The starting design is an 83-residue helical minibinder, and its target is a PBP domain-containing protein from a Spirochaetota bacterium. All structures and binding effects here are model predictions, so experiments might show something different.

Target sequence: MKTIITLLALSLMAPLAAQETDIALIVNKAIAVEKISAQDVRDIFTAKKRSWDDSTAVKIVIQSKNLPSFFEKFLGMSDSSFKKLWLKLTLEGKAKAPTDLTSDTEVLKYVAENSGAIGYVKAAALTDAVKRVSVTE

Starting binder sequence: SREAQEFFELAPDAVPGALEGLKDFFRQFSASPEEAARHFEATARFIRAQAEARRSGDRNSPEYLAAARVLGENLQDFLDELN

This is the structural model for those sequences.
Amino acid sequence: MKTIITLLALSLMAPLAAQETDIALIVNKAIAVEKISAQDVRDIFTAKKRSWDDSTAVKIVIQSKNLPSFFEKFLGMSDSSFKKLWLKLTLEGKAKAPTDLTSDTEVLKYVAENSGAIGYVKAAALTDAVKRVSVTE
Amino acid sequence: SREAQEFFELAPDAVPGALEGLKDFFRQFSASPEEAARHFEATARFIRAQAEARRSGDRNSPEYLAAARVLGENLQDFLDELN
Repeated sequence: MKTIITLLALSLMAPLAAQETDIALIVNKAIAVEKISAQDVRDIFTAKKRSWDDSTAVKIVIQSKNLPSFFEKFLGMSDSSFKKLWLKLTLEGKAKAPTDLTSDTEVLKYVAENSGAIGYVKAAALTDAVKRVSVTE
Repeated sequence: SREAQEFFELAPDAVPGALEGLKDFFRQFSASPEEAARHFEATARFIRAQAEARRSGDRNSPEYLAAARVLGENLQDFLDELN
């Protein structure tokens, strides 16, 4: 029957596509933040905001190879533009380059173990070891 | 060239920590371990040349100028890798 084939095709495509594009922003559990404005996300990842409200240093972790879509989706920047910005910041002596990890598992471990840490993973990879934060307008 | 010159002009001649950060930056963001090693050596050479220039008071020595040129060329190569 046509309907059965159509439902199977949609079922296979929809879950996979949603899972690959659904990125969760995460912080260390000690950070007293549940919601972050889109502007604050940009300011954090471009070193304009380098401390949390309690003065804990922000520690950025990225997945430039595993989750390249993060930069455009959350920062409005290409991968190239992000790296050029951090080259400039590094040359100015203003900030250390973000820690660039290659898997969700590594990022989850880093964020869980480092106070002040913020990163991102695929939503399907979330664990209770970290805290997911909502991005607001 | 123009883009690389802009980045090189930001390299502080009195801040060795910025050059160590650049070394770490290239280790993380270069296309290959071989490219990272090349960028790292250019950075380390310039760090040494800056230390010698500070000791001698001479920022026009042939080694200082050569090390600066090599670093600028490596910044340009890195920017080309990104494109």

The binder lays its first, second and fourth helices against a target helix and the neighbouring loops. Its Phe7, Leu10, Leu22, Phe25, Leu75 and Phe78 gather around the target's Trp86, Leu87 and Leu91, while its Phe29 reaches the target's Ile62, Lys83 and Asp100. Each variant is compared with the working design, the best so far, which is initially this sequence. Edited residues always belong to the binder.

The first variant combines Gln28Thr and Phe29Leu in helix 2. Gln28 hydrogen-bonds to the backbone of target Asp100, beside the contacts made by Phe29. Predicted binding after these edits is about the same, and the working design stays. Both new residues rest against Asp100, but the hydrogen bond and position 29's contacts with target Ile62 and Lys83 disappear. New packing elsewhere, including binder Phe8 on target Leu91, may compensate.

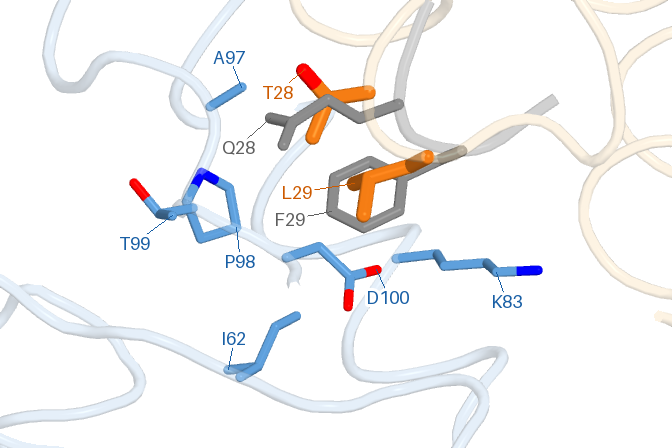
Phe29Leu and Gln28Thr near target Ile62, Lys83 and Asp100, with old side chains in gray, new ones in orange and target residues in blue. Each close-up shows one of several predicted models, with close polar atoms joined by dashes; the description keeps to bonds found in a majority of the models.

Next come Phe25Ile and Leu82Phe. Phe25, in helix 2, lies against target Trp86, Leu87 and Ala97, and Leu82, in helix 4, against target Lys83 and Lys84. Computed against the working design, the pair is negative for binding and is dropped. Ile25 keeps the old partners and adds target Thr90, whereas the new Phe82 finds no stable contact. Either edit could be responsible.

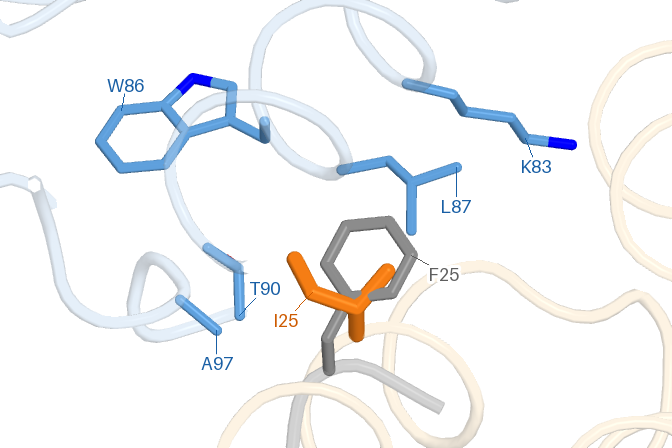
Phe25Ile among target Lys83, Trp86, Leu87, Thr90 and Ala97.

Phe29His changes only the ring that spans target Ile62, Lys83 and Asp100. On this prediction, it would make binding much weaker, and it is discarded. No reliable bound arrangement emerges. Since leucine was tolerated here alongside Gln28Thr, the difficulty is probably histidine's polarity more than its size.

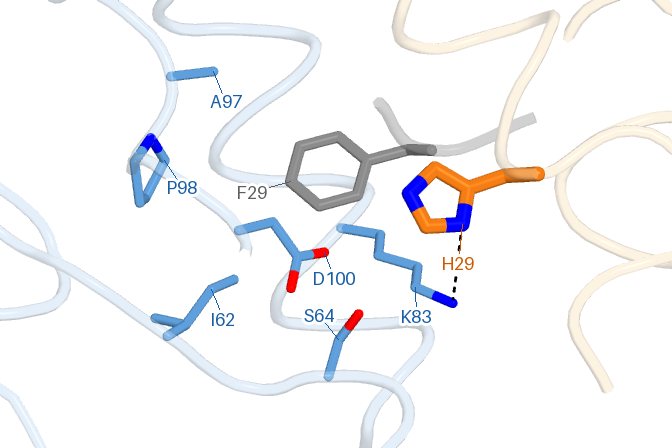
Phe29His near target Ile62, Lys83 and Asp100.

Phe25Glu puts a carboxylate in place of the ring resting on target Trp86, Leu87 and Ala97. The takeaway is that predicted binding deteriorates sharply, so Phe25 stays. The model cannot place this binder with confidence. Burying a charge among nonpolar side chains means stripping away its water, a likely source of the loss.

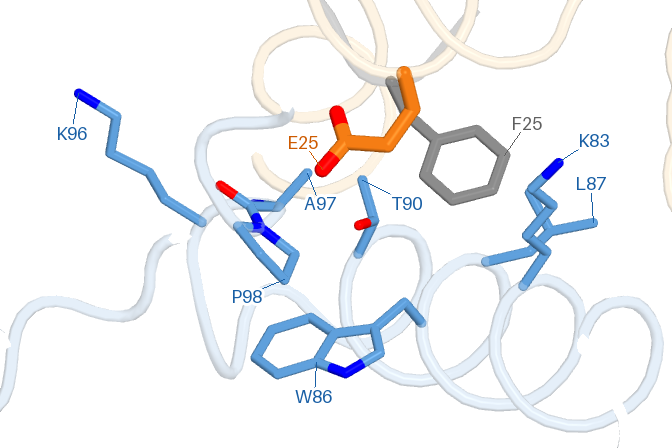
Phe25Glu laid onto the earlier design's pose, near target Trp86, Leu87 and Ala97.

Phe29Lys brings a positive charge to the position touching target Ile62, Lys83 and Asp100. Modelled binding after this edit is far weaker, and it is rejected. Again there is no dependable bound structure. Although lysine could in principle pair with Asp100, this result and the histidine one suggest that the site needs a hydrophobic occupant.

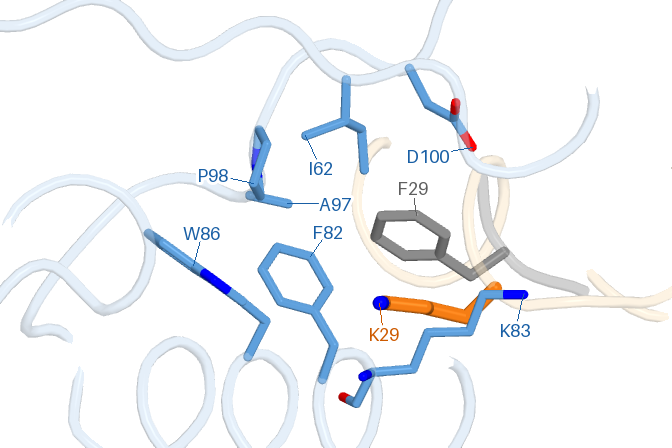
Phe29Lys laid onto the earlier design's pose, near target Ile62, Lys83 and Asp100.

In helix 1, Glu3Asn neutralizes a residue that forms a salt bridge with target Lys84. The computed outcome is essentially flat for binding, leaving the working design unchanged. Asn3 has no lasting partner, while binder Phe8 and Pro12 pick up target Leu91 and Glu92. The bridge seems dispensable, perhaps because water competes well for exposed charges.

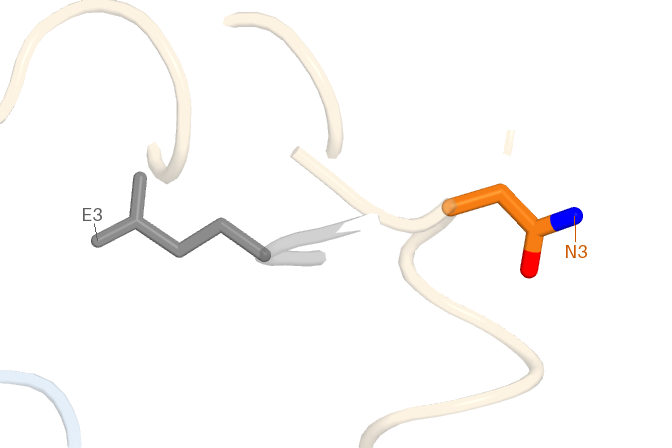
Phe-rich helix 1 at Glu3Asn, with the old binder laid onto the new pose and no target residue close enough to draw.

Leu79Glu alters a helix 4 residue that leans on target Lys84. The prediction is that it would weaken binding, and it is set aside. Glu79 still touches the lysine but forms no salt bridge, and the bridge from binder Glu3 is lost. A lysine has a long hydrocarbon stem, which leucine probably covers better than glutamate does.

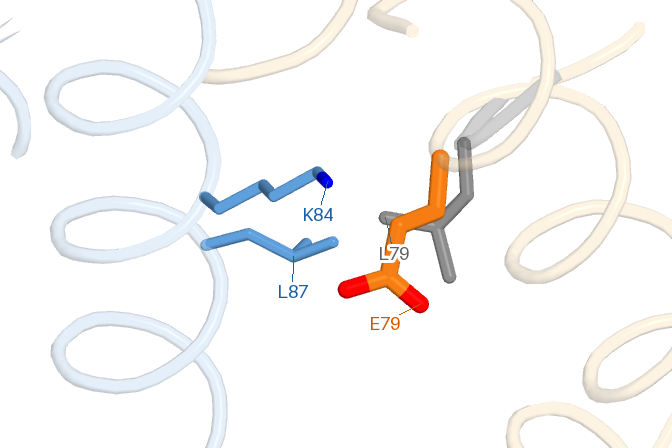
Leu79Glu beside target Lys84 and Leu87.

Leu10Asn replaces the helix 1 leucine that meets target Leu91 and Glu92. Here predicted binding deteriorates, so the leucine remains. Asn10 makes no steady contact. Binder Pro12 and Val15 now reach Glu92, but this apparently does not make up for removing a nonpolar partner from Leu91.

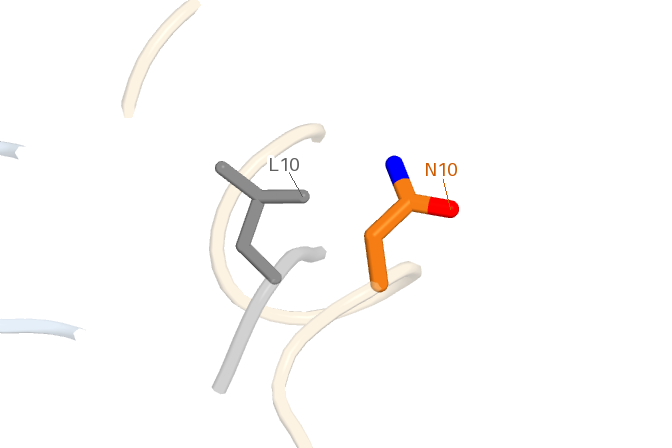
Leu10Asn, with the old binder laid onto the new pose and no target residue close enough to draw.

The next variant joins Ala11Tyr with Leu82Phe. Ala11, in helix 1, only grazes target Leu91, while Leu82 lies on target Lys83 and Lys84. Binding after these edits is expected to be much the same, and neither is kept. Tyr11 packs against Leu91, and binder Phe82 instead meets target Lys65. Phenylalanine at 82 can therefore be accommodated, although gains and losses may be cancelling.

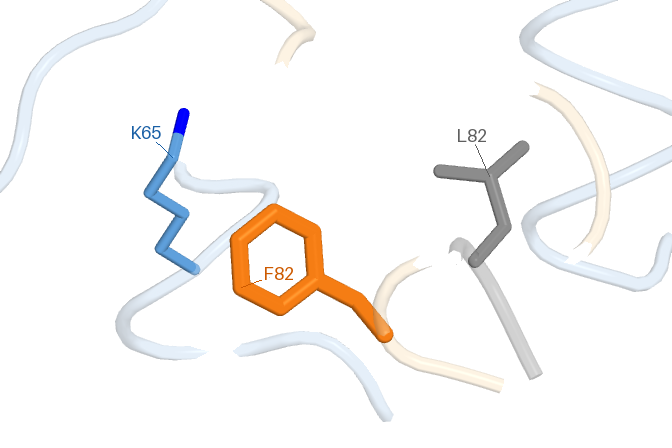
Leu82Phe near target Lys65, with the old binder laid onto the new pose.

Gly21Asp and Ser56Thr follow. Gly21, in helix 2, brushes target Thr90, and Ser56, in helix 3, has no regular target contact. The computed outcome is positive for binding, and both edits enter the working design. Asp21 lightly touches Thr90 and target Lys96, while Thr56 stays clear of the target. A negative charge near Lys96 may help, as may replacing a flexible glycine within a helix, but neither edit is tested alone.

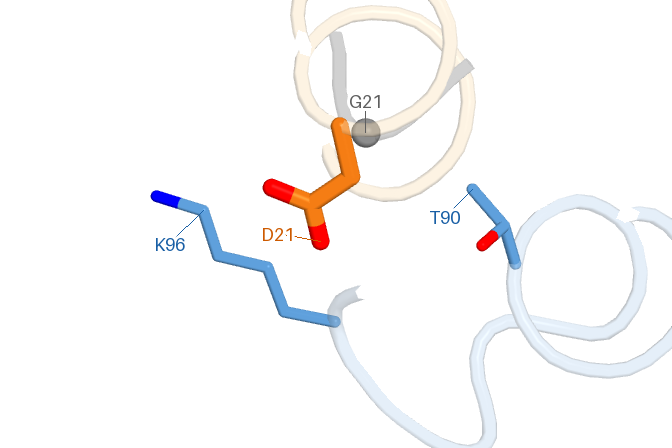
Gly21Asp near target Thr90 and Lys96.

Asp58Asn removes a charge from a binder loop that makes no persistent contact with the target. On this prediction, it would make little difference to binding, and it is not adopted. Asn58 is equally uninvolved, as might be expected away from the interface.

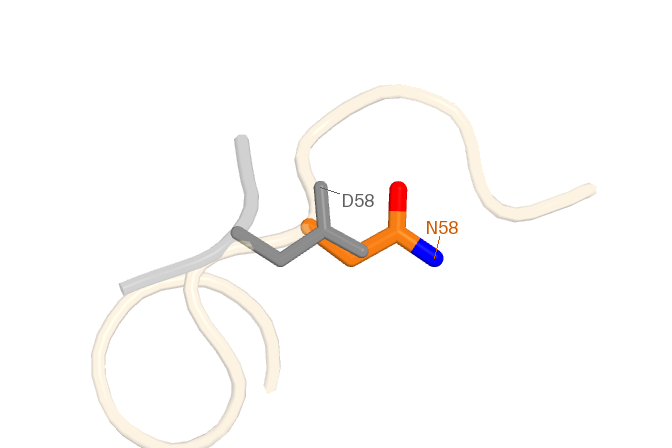
Asp58Asn, with no target residue close enough to draw.

Ala18Val enlarges a helix 2 residue that skims target Thr90, Leu91 and Gly93. Predicted binding improves, and Val18 joins the working design. The valine touches the same residues just as lightly. Elsewhere, binder Phe26 gains target Leu87, while Phe7 loses some packing and Glu3 its salt bridge. Slightly better filling of a nonpolar gap is plausible, though the contacts do not establish it.

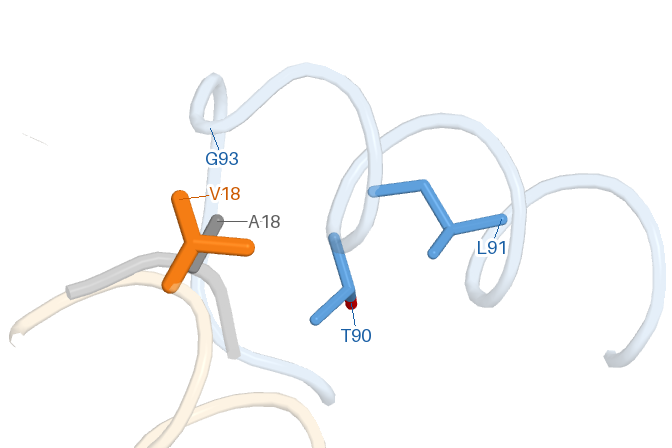
Ala18Val near target Thr90, Leu91 and Gly93.

Pro12Glu changes a helix 1 residue with no settled target contact. Modelled binding after this edit is stronger, and it is carried forward. Glu12 does not engage the target either, but binder Glu3 regains its salt bridge to target Lys84 and Phe7 packs on that lysine. Proline lacks the backbone hydrogen that helices use for bonding, so its replacement may help indirectly by settling helix 1.

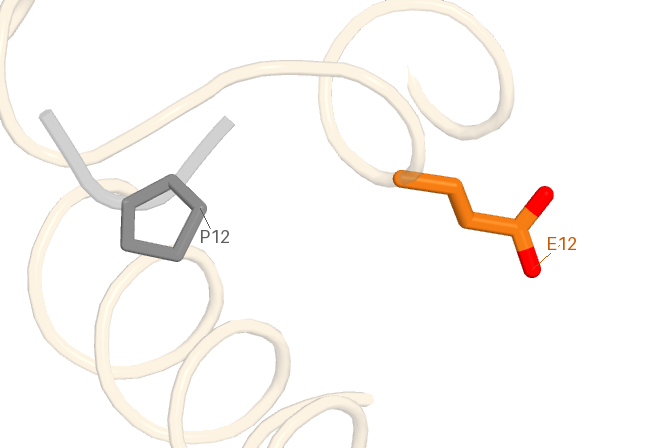
Pro12Glu, with the old binder laid onto the new pose and no target residue close enough to draw.

Leu22Phe is paired with Asn83Val. In the working design, Leu22 of helix 2 sits on target Thr90 and Leu91, and the binder's terminal Asn83 hydrogen-bonds to target Lys84. The computed outcome is strongly negative for binding, and both are dropped. No trustworthy complex is obtained. The ring may crowd a snug site, and valine's side chain cannot hydrogen-bond, but the effects cannot be separated.

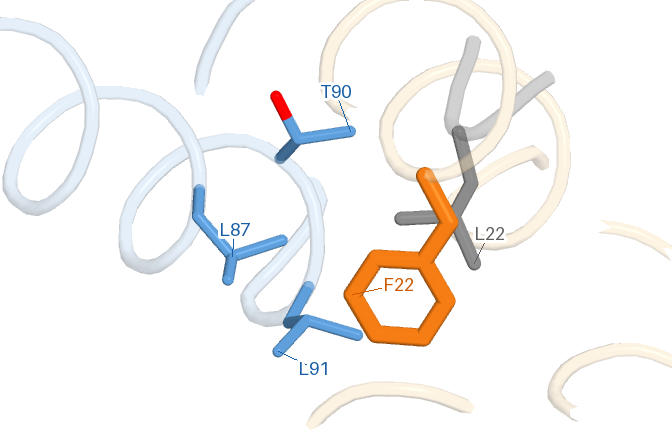
Leu22Phe laid onto the earlier design's pose, near target Leu87, Thr90 and Leu91.

Glu3Tyr and Val18Leu replace, respectively, the salt-bridge partner of target Lys84 and the residue skimming target Thr90, Leu91 and Gly93. On this prediction, they would make binding far weaker, so the working design stands. Tyr3 hydrogen-bonds to the backbone of target Lys84 and Lys88, and Leu18 packs on Leu91. However, binder Phe7, Leu10 and Phe25 each lose contact with a target lysine. The added bulk may unseat the established packing, and the lost bridge alone is an unlikely cause, given Glu3Asn.

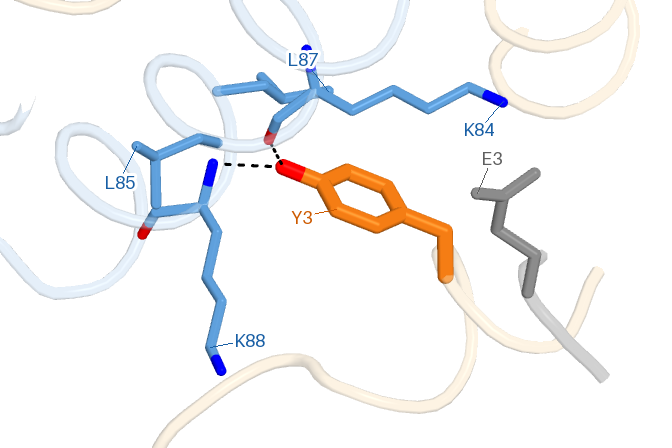
Glu3Tyr beside target Lys84, Leu87 and Lys88.

Gln28Trp replaces a residue that now hydrogen-bonds to the backbone of target Pro98 and Asp100 and lies against Thr99 and Asp100. The takeaway is a steep fall in predicted binding, and the edit is discarded. Trp28 keeps the packing but neither hydrogen bond, and binder Leu22 loses target Thr90. Threonine gave up backbone bonding at little cost in an earlier pair, so tryptophan's bulk probably contributes.

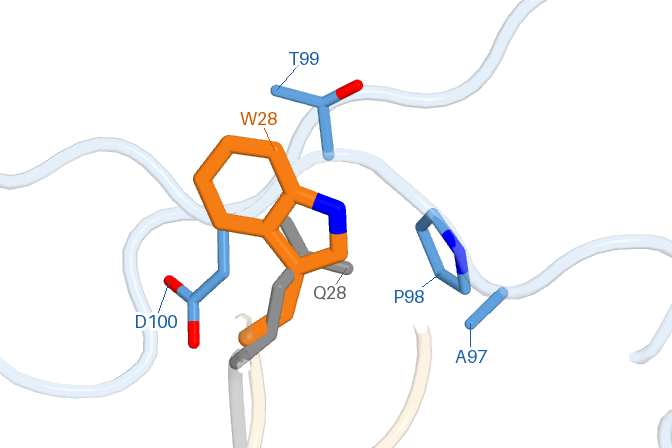
Gln28Trp beside target Ala97, Pro98, Thr99 and Asp100.

Val18Phe and Phe25Met both alter helix 2. Val18 lies just within reach of target Thr90, Leu91 and Gly93, while Phe25 now contacts target Lys83, Trp86, Leu87 and Ala97. Expected binding after these edits is much weaker, and neither is retained. The binder's placement becomes uncertain. Crowding at 18, loss of the rigid ring at 25, or both could explain this.

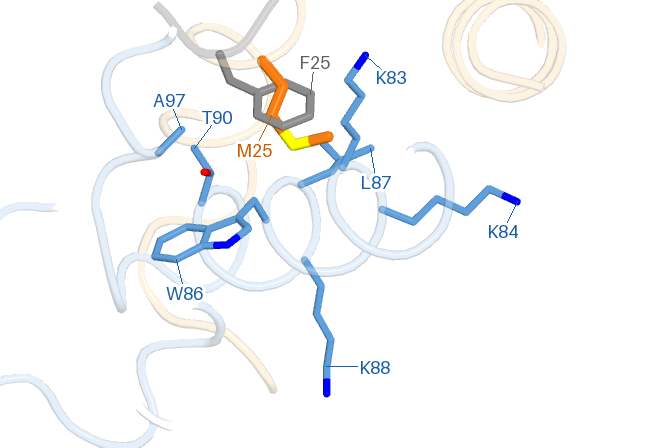
Phe25Met laid onto the earlier design's pose, near target Lys83, Trp86, Leu87 and Ala97.

Ala14Gly accompanies Phe25Leu. Ala14, in a binder loop, grazes target Leu91, and Phe25 nestles among target Lys83, Trp86, Leu87 and Ala97. The computed outcome is heavily negative for binding, so the pair is rejected. Gly14 loses its slight contact. Leu25 touches Leu87, Ala97 and target Thr90 but misses Lys83 and Trp86, and binder Asp24 loses a salt bridge to target Lys96. Leucine may underfill the site, though glycine could also loosen the loop.

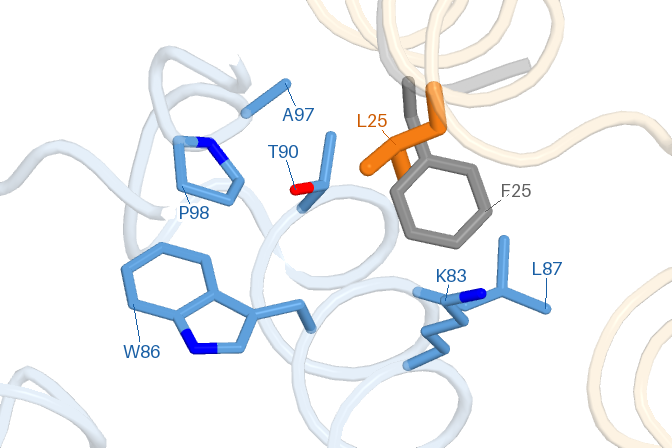
Phe25Leu among target Lys83, Trp86, Leu87, Thr90 and Ala97.

Gln28Glu and Asn83Ile replace two amides, the first bonded to the backbone of target Pro98 and Asp100 and the second to target Lys84. On this prediction, they would greatly weaken binding, and they are not kept. No convincing bound structure results. Glutamate cannot donate hydrogen bonds as glutamine does and may repel Asp100, but the isoleucine could share responsibility.

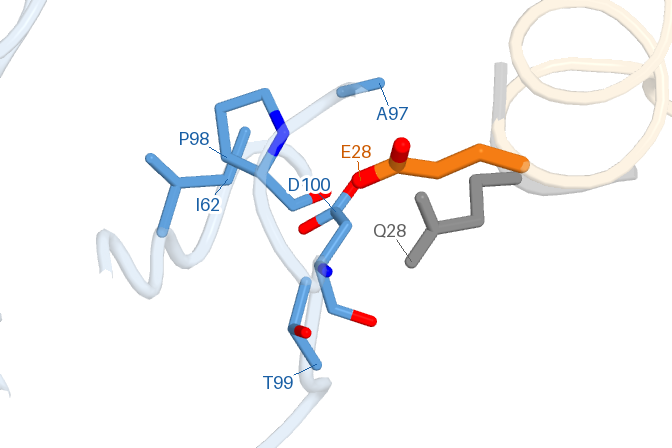
Gln28Glu laid onto the earlier design's pose, near target Pro98, Thr99 and Asp100.

The best design overall carries Pro12Glu, Ala18Val, Gly21Asp and Ser56Thr. It is predicted to bind far better than the starting design, with a confidently modelled interface.

Final binder sequence: SREAQEFFELAEDAVPGVLEDLKDFFRQFSASPEEAARHFEATARFIRAQAEARRTGDRNSPEYLAAARVLGENLQDFLDELN

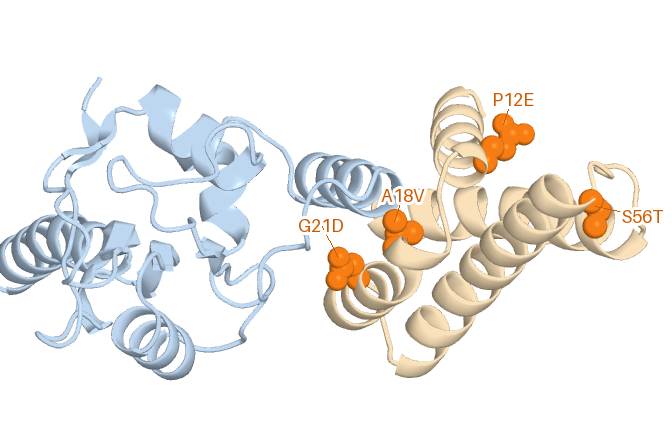
The final complex, with the target in pale blue, the binder in pale orange and side chains that differ from the start as orange spheres.

For this target, the predictions favor a hydrophobic binder face over Trp86, Leu87, Leu91 and the stems of the adjacent lysines. On the binder, that means phenylalanine at 25, a hydrophobic residue such as phenylalanine at 29, and leucine at 10 and 79, supported by Phe7, Leu22, Phe78 and Leu82. Every polar or charged replacement at 10, 25, 29 or 79 lowers predicted binding, even with an opposite charge nearby.

Around this core, the predictions favor binder Gln28 against the backbone of the target's Pro98 to Asp100 loop, and are consistent with acidic residues at 21 and 24 facing target Lys96. Binder Glu3's salt bridge appears optional. Valine suits binder position 18, and glutamate is preferred to proline at 12. Tryptophan at 28 is best avoided. Larger residues at 18 or 22 and hydrophobic ones at the binder's Asn83 also call for caution, although that evidence comes only from paired edits.